Side-chain edits in a nanobody designed against a HicB-like antitoxin

The target was a bacterial protein containing a HicB-like antitoxin domain, with the sequence: MKGKYKIIIEWSQEDNAFVVSLPDIEVMQPCTHGESYQEALENAQDVLELLEEVYKQEEKSLPQPTFYG

The starting nanobody, numbered sequentially along its chain like the target, was: QVQLQESGGGLVQPGGSLRLSCAASGFTFDNYGMSWVRQAPGEGREWVSTIDISGGSTYYADSVEGRFTIARDNVKNTLYLLMDSLKSDDTAVYYCARALPLKGGFILNYWGQGTQVTVSS

The two are predicted to dock like this:
Amino acid sequence: MKGKYKIIIEWSQEDNAFVVSLPDIEVMQPCTHGESYQEALENAQDVLELLEEVYKQEEKSLPQPTFYG
Amino acid sequence: QVQLQESGGGLVQPGGSLRLSCAASGFTFDNYGMSWVRQAPGEGREWVSTIDISGGSTYYADSVEGRFTIARDNVKNTLYLLMDSLKSDDTAVYYCARALPLKGGFILNYWGQGTQVTVSS
């Protein structure tokens, strides 16, 4: 993971899982999940790595991250 | 530029049928999985169905399995959703989305403007 993207991990009662949103990224959200905070974070990083590779093949870059402040 | 255009929505009676279409352009259609998602008024988006690149594997949400059929035509670059035995709970805007497989799921990184399906008793 090369950027400093926001990662939001929230418990979903309906899904009985930690769901992940990447608000800086234009994919349908939530985009992945995990059974723990650590698994959810690892899966979020996998999403970012996949999208970096896909965007590279399409000669695009990921959107710029947004920062607190 | 990736473009996805849904069509075929409308008003139907409970028990009725519709066929939704999604025209794809701006990418190599048969290199990607495709999905349908829907959003009912006041609710979040709900995954409906996914089809792999060849059409050999299809997946459905429990709420639609046995009533809906996903299909694709890789010559015409078109995705379909055949909806039978429609219920009022199927009322929603239906979106066609490009799907990328990843570890037990799919990432949907482009979608269209949607087509409205209304099932009215």

All structures described here were predicted, and every outcome was computed from their interfaces rather than measured.

The first mutant, A97L, was predicted to be damaging relative to the starting design. Ala97, at the base of the binder's CDR3 loop, only grazed target Met28, and with leucine there the complex could not be modelled with confidence. The site may have lacked room for a larger side chain.

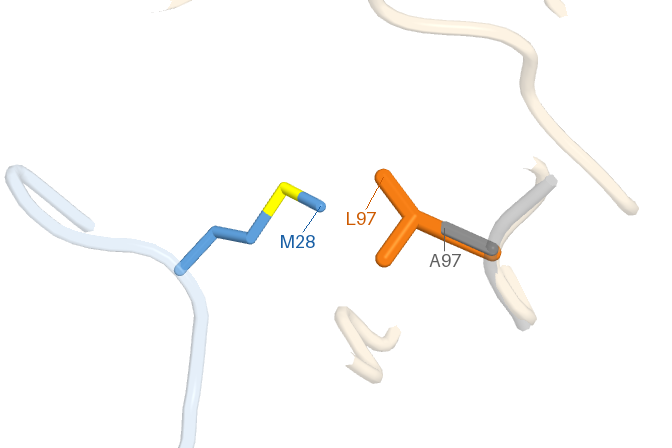
A97L laid onto the earlier pose, with the old side chain in gray, the new one in orange and target Met28 in blue. Only one of the repeated predictions is pictured each time, with dashes for its possible hydrogen bonds; the text goes by what most predictions agree on, which may be fewer bonds.

Predicted affinity fell with R98I, at the next CDR3 position. Arg98 had formed a salt bridge with Glu58 on a target helix, whereas the isoleucine mutant had no reliable placement. A short, uncharged side chain presumably could not replace that pairing.

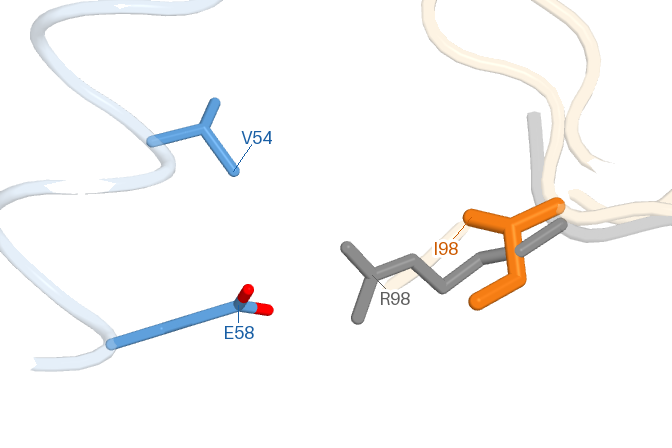
R98I laid onto the earlier pose, beside target Val54 and Glu58.

L102N, further along CDR3, was predicted to be tolerated but was not adopted. Leucine had packed against target Asp46, Val47 and Leu50, and asparagine retained only the contact with Leu50. The similar outcome suggested that leucine gained little from the rest of this patch.

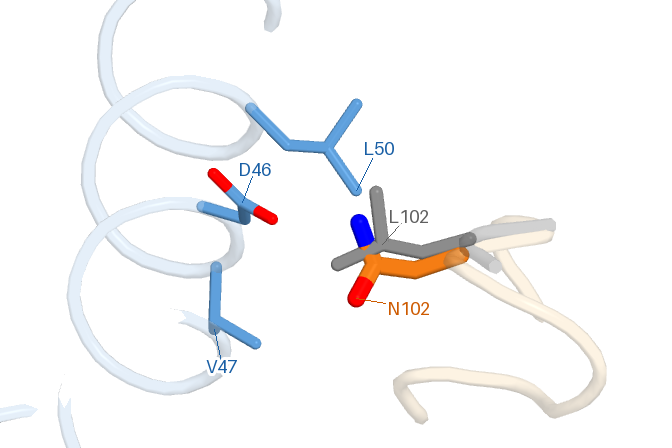
L102N with target Asp46, Val47 and Leu50.

The CDR3 mutant L100F was inferior by the score to the starting design. Leu100 had rested against target Leu50 and Val54, a hydrophobic stretch of helix, but no dependable complex emerged with phenylalanine. Since both side chains are nonpolar, the size or shape of the ring was the likelier difficulty.

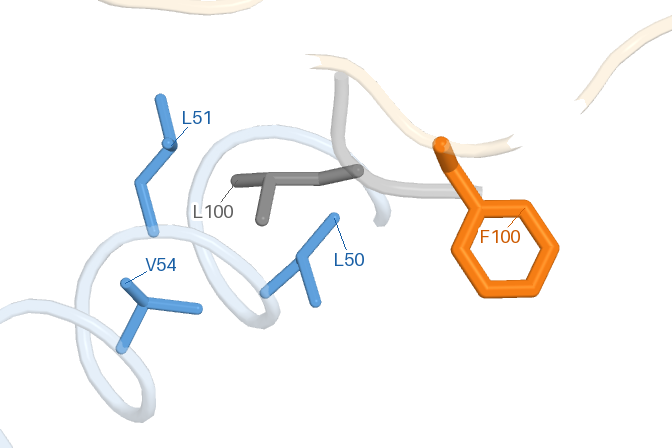
L100F superimposed on the earlier pose, with target Leu50, Leu51 and Val54.

L100Y was expected to reduce affinity as well. Leucine's packing against target Leu50 and Val54 again gave way to an uncertain arrangement of the chains. Both aromatic results were consistent with a site better fitted to a smaller, aliphatic side chain.

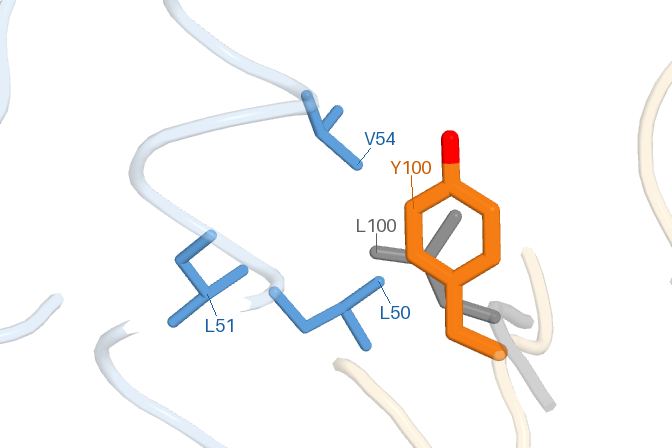
L100Y superimposed on the earlier pose, with target Leu50, Leu51 and Val54.

R98Y was predicted to be harmful. It removed the salt bridge to target Glu58 and left the binder's position unresolved. Tyrosine can donate a hydrogen bond but, like isoleucine, has no positive charge, which pointed to charge as arginine's useful property.

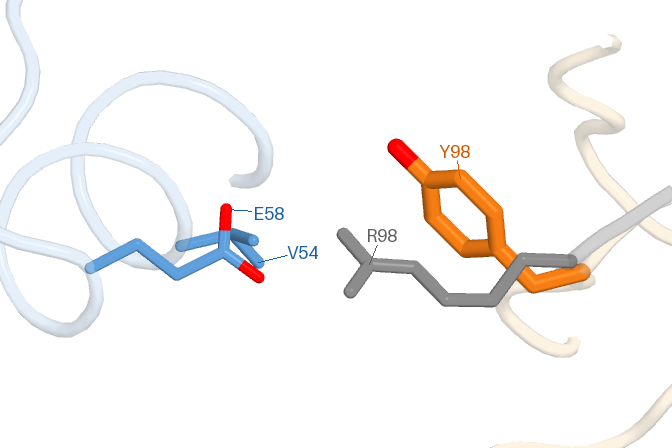
R98Y laid onto the earlier pose, near target Val54 and Glu58.

With the CDR3 edit L108P, predicted affinity fell. Leu108 had packed against Met28 in a target loop and shared a backbone hydrogen bond with it; the mutant gave no trustworthy model of the complex. Proline lacks an amide hydrogen and restricts the main chain, either of which could have disrupted that pairing.

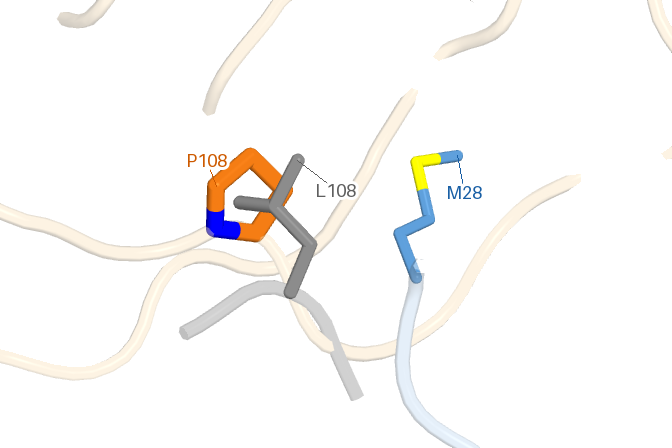
L108P overlaid on the earlier pose, beside target Met28.

A97F was inferior by the score. In place of alanine's glancing contact with target Met28, there was no convincing bound arrangement. Together with the leucine result, this suggested that position 97 needed to remain small.

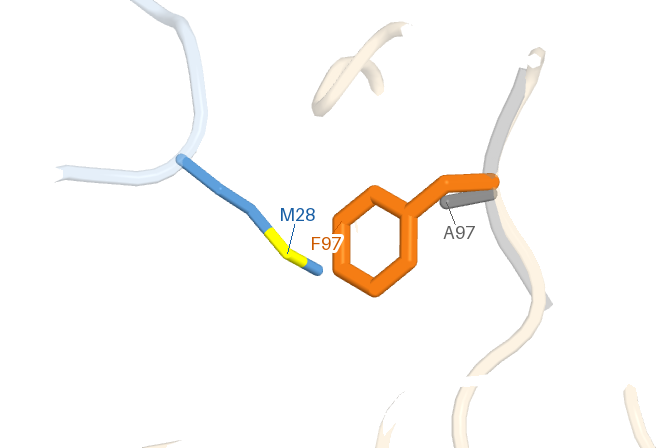
A97F overlaid on the earlier pose, beside target Met28.

F106E, in CDR3, was predicted to be damaging. Phe106 only brushed target Cys31, so its contacts did not explain why the mutant could not be placed reliably. The ring may have supported the loop's shape, or the new charge may have been poorly accommodated.

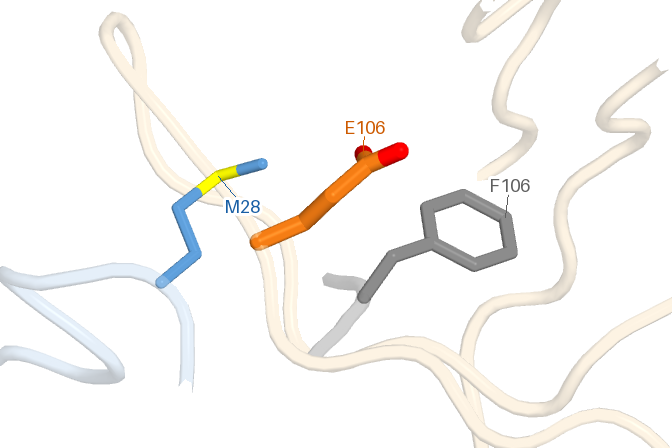
F106E with target Met28.

The neighbouring edit I107V was predicted to be harmless, and the starting sequence remained the best design so far. Ile107 had packed against target Val27, Cys31 and Val47. Valine, also branched and hydrophobic, lost Cys31 but still reached Val27 and Val47, which apparently sufficed.

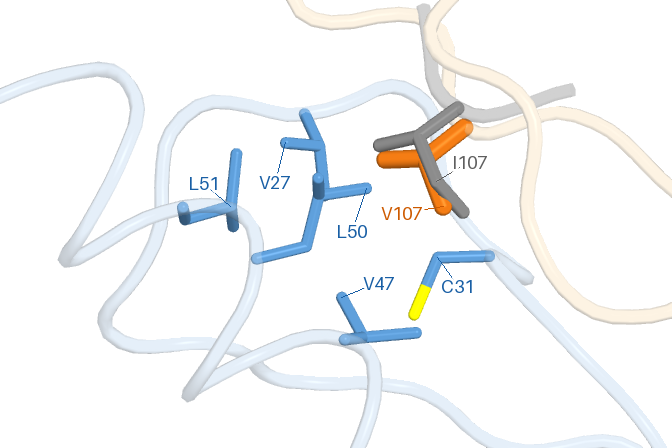
I107V among target Val27, Cys31, Val47, Leu50 and Leu51.

With N109D, late in CDR3, predicted affinity rose sharply. Asn109 had only skimmed target Glu26, Val27, Leu51, Val54 and Tyr55, whereas aspartate packed against Tyr55 and formed a hydrogen bond with it. A carboxylate is a strong acceptor for a tyrosine hydroxyl, and this probably outweighed the accompanying loss of packing between binder Trp111 and target Glu26. The mutant became the best design so far.

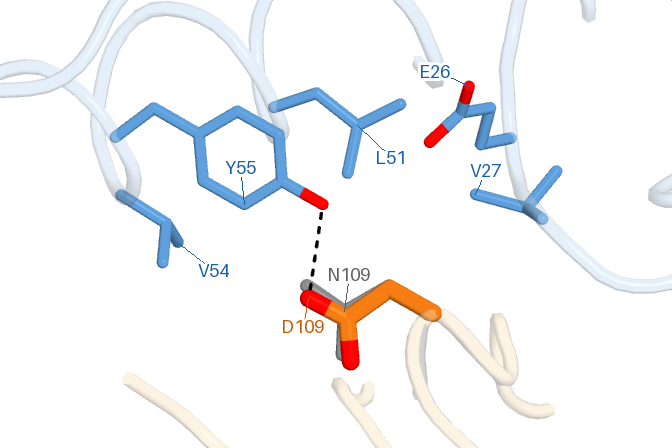
N109D with target Glu26, Val27, Leu51, Val54 and Tyr55.

L102F, added to that design, was expected to enhance affinity further. Phenylalanine kept leucine's contacts with target Asp46, Val47 and Leu50 and extended to Thr32 on a strand and Asn43 on the helix. Beside it, binder Lys103 gained a hydrogen bond to Asn43 and packing against Asp46, and again showed the Asp46 salt bridge seen in the starting design. The broad ring seemed both to cover the patch more fully and to help position its neighbour. The edit was carried forward with N109D.

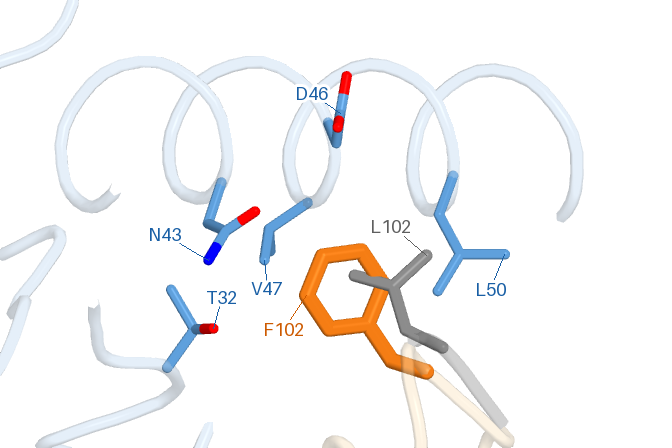
L102F with target Thr32, Asn43, Asp46, Val47 and Leu50.

D109S was far inferior by the score to the best design so far. The hydrogen bond and packing with target Tyr55 disappeared, leaving only faint contact with Glu26 and Val27. Neither serine nor asparagine had engaged Tyr55 as aspartate did, so polarity alone appeared insufficient here.

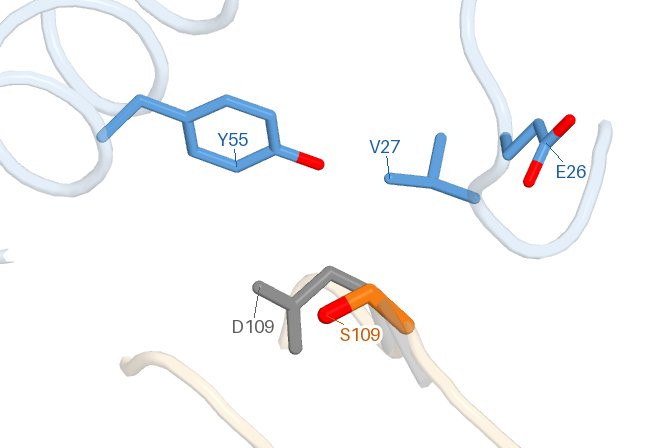
D109S with target Glu26, Val27 and Tyr55.

F102Y was predicted to be harmful. Tyrosine formed a hydrogen bond to target Thr32 but, of phenylalanine's packing partners, kept only Val47. Binder Lys103 also lost its hydrogen bond to target Asn43, and binder Trp111 lost its contact with target Glu26, which had returned in the best design so far. Accommodating the hydroxyl may have shifted the ring at a cost that the new bond did not repay.

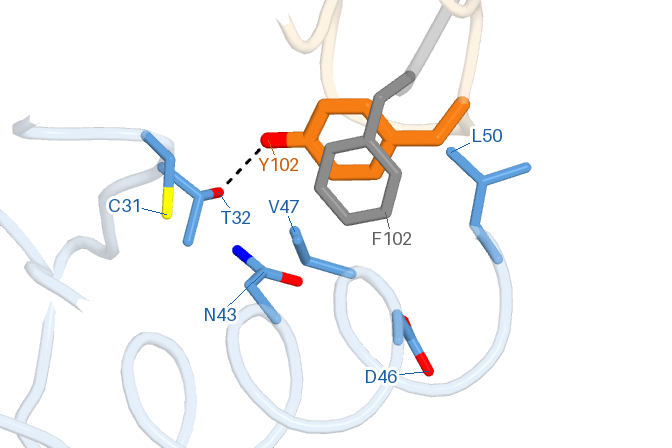
F102Y with target Cys31, Thr32, Asn43, Asp46, Val47 and Leu50.

F102R produced a steep fall in predicted affinity. Arginine likewise hydrogen-bonded to target Thr32 and packed only against Val47, while binder Leu100 and Lys103 lost their packing against target Leu50 and Asp46, respectively. As with tyrosine, a polar contact seemed a poor exchange for broad nonpolar coverage.

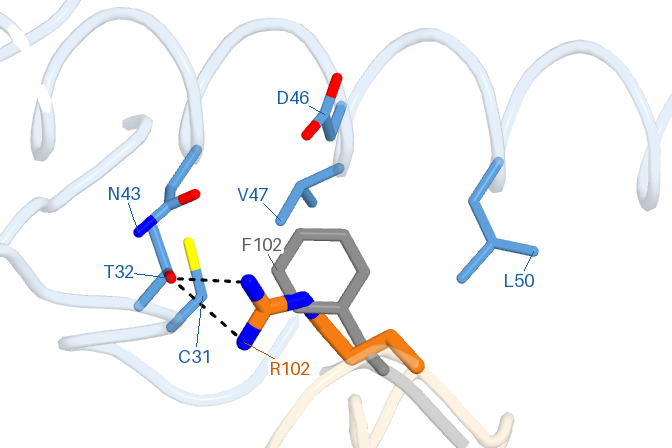
F102R with target Cys31, Thr32, Asn43, Asp46, Val47 and Leu50.

L108F was predicted to be tolerated, and leucine was retained. Phenylalanine preserved both the backbone hydrogen bond and the packing with target Met28. Set against the proline result, this implied that the position depended more on its main chain than on the exact shape of its hydrophobic side chain.

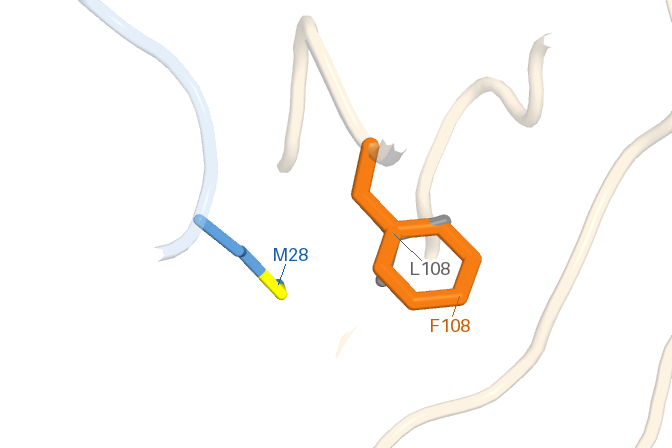
L108F beside target Met28.

F106Y left predicted affinity essentially unchanged and was not kept. Phenylalanine's marginal contact with target Cys31 gave way to no persistent contact at all. That tyrosine was accepted where glutamate had not been was compatible with an aromatic ring serving the binder's own structure, although the contacts could not establish this.

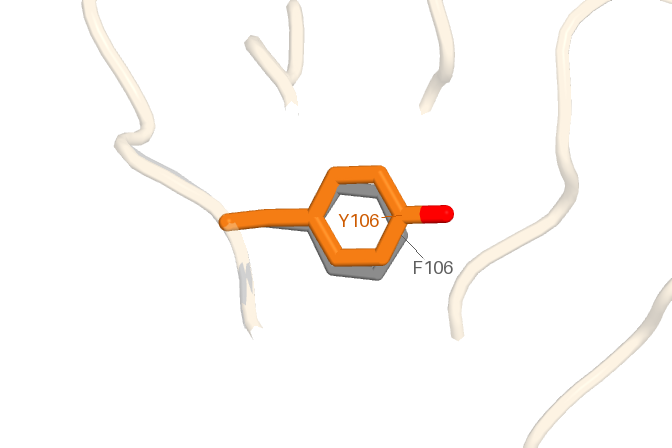
F106Y, with no target residue near enough to be drawn.

R98D was expected to reduce affinity greatly. The salt-bridge partner of target Glu58 was replaced by a residue of the same charge as the glutamate, and the predicted complex became unreliable. Repulsion probably compounded the loss of positive charge that this mutant shared with R98I and R98Y.

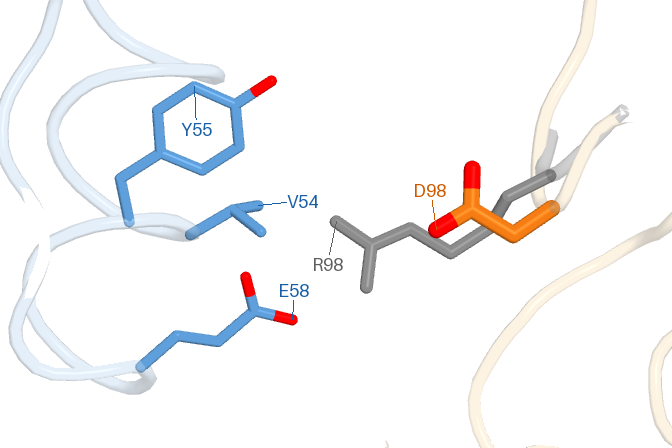
R98D laid onto the earlier pose, with target Val54, Tyr55 and Glu58.

The CDR3 edit K103S was predicted to be severely damaging. Lys103 had packed against target Asn43 and Asp46, with a hydrogen bond to the former and a salt bridge to the latter, whereas serine made no lasting contact. Binder Leu100 also lost its packing with target Leu50, as did binder Phe102 with target Thr32. The long, charged side chain therefore appeared to hold this stretch of the loop against the target.

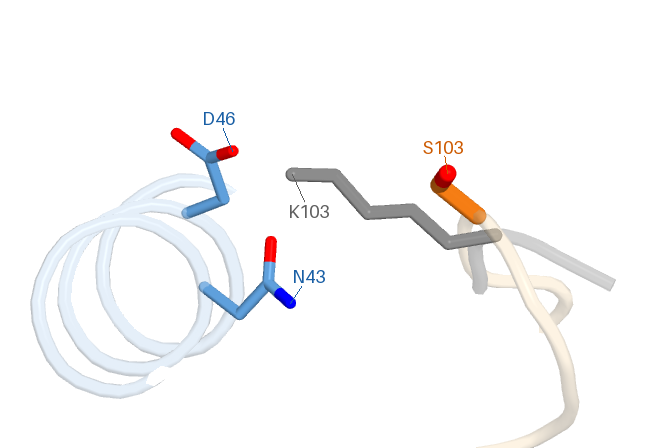
K103S with target Asn43 and Asp46.

The best design overall carried N109D and L102F. It was far superior by the score to the starting nanobody, and its interface was predicted with confidence.

Its sequence was: QVQLQESGGGLVQPGGSLRLSCAASGFTFDNYGMSWVRQAPGEGREWVSTIDISGGSTYYADSVEGRFTIARDNVKNTLYLLMDSLKSDDTAVYYCARALPFKGGFILDYWGQGTQVTVSS

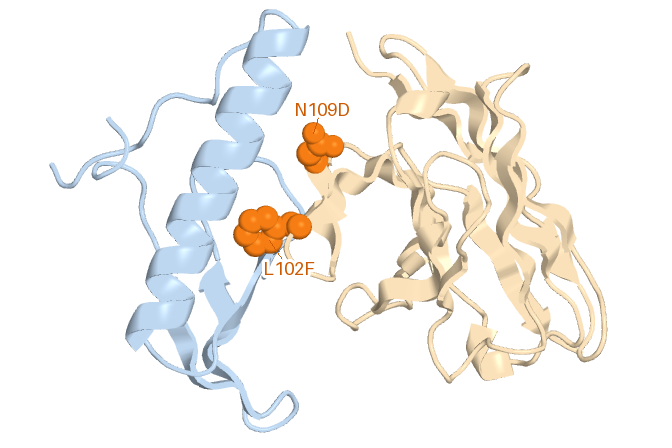
The whole final complex, with the target in pale blue, the binder in pale orange and the side chains changed by L102F and N109D as orange spheres.

Taken together, the predictions favored a binder whose CDR3 covered the target's hydrophobic surface and secured it with specific polar partners. Positive side chains were preferred at binder positions 98 and 103, with arginine facing target Glu58 and lysine reaching Asp46 and Asn43. Position 109 was best served by aspartate, bonded to target Tyr55. The nonpolar sites differed in the shape they preferred: leucine at 100 against target Leu50 and Val54, phenylalanine at 102 across the patch between target Thr32 and Leu50, and either isoleucine or valine at 107 against target Val27 and Val47.

Target Met28 formed another focus of the interface. It paired with the backbone of binder position 108, where leucine and phenylalanine served about equally, and was contacted by the binder's framework residues Val37, Arg45 and Trp111. Binder Tyr32, in CDR1, and Tyr110 added hydrogen bonds to target Glu58 and Lys60, respectively. These tyrosines and framework residues were never edited, so their importance remained untested.

The predictions disfavored bulky residues at binder position 97, aromatic rings at 100, tyrosine or arginine in place of Phe102, glutamate in place of the ring at 106, and proline at 108. They also disfavored every tested replacement of Arg98, Lys103 or Asp109. A new hydrogen bond accompanied higher predicted affinity when the residue also gained packing, as at 109, and lower predicted affinity when it gave packing up, as at 102.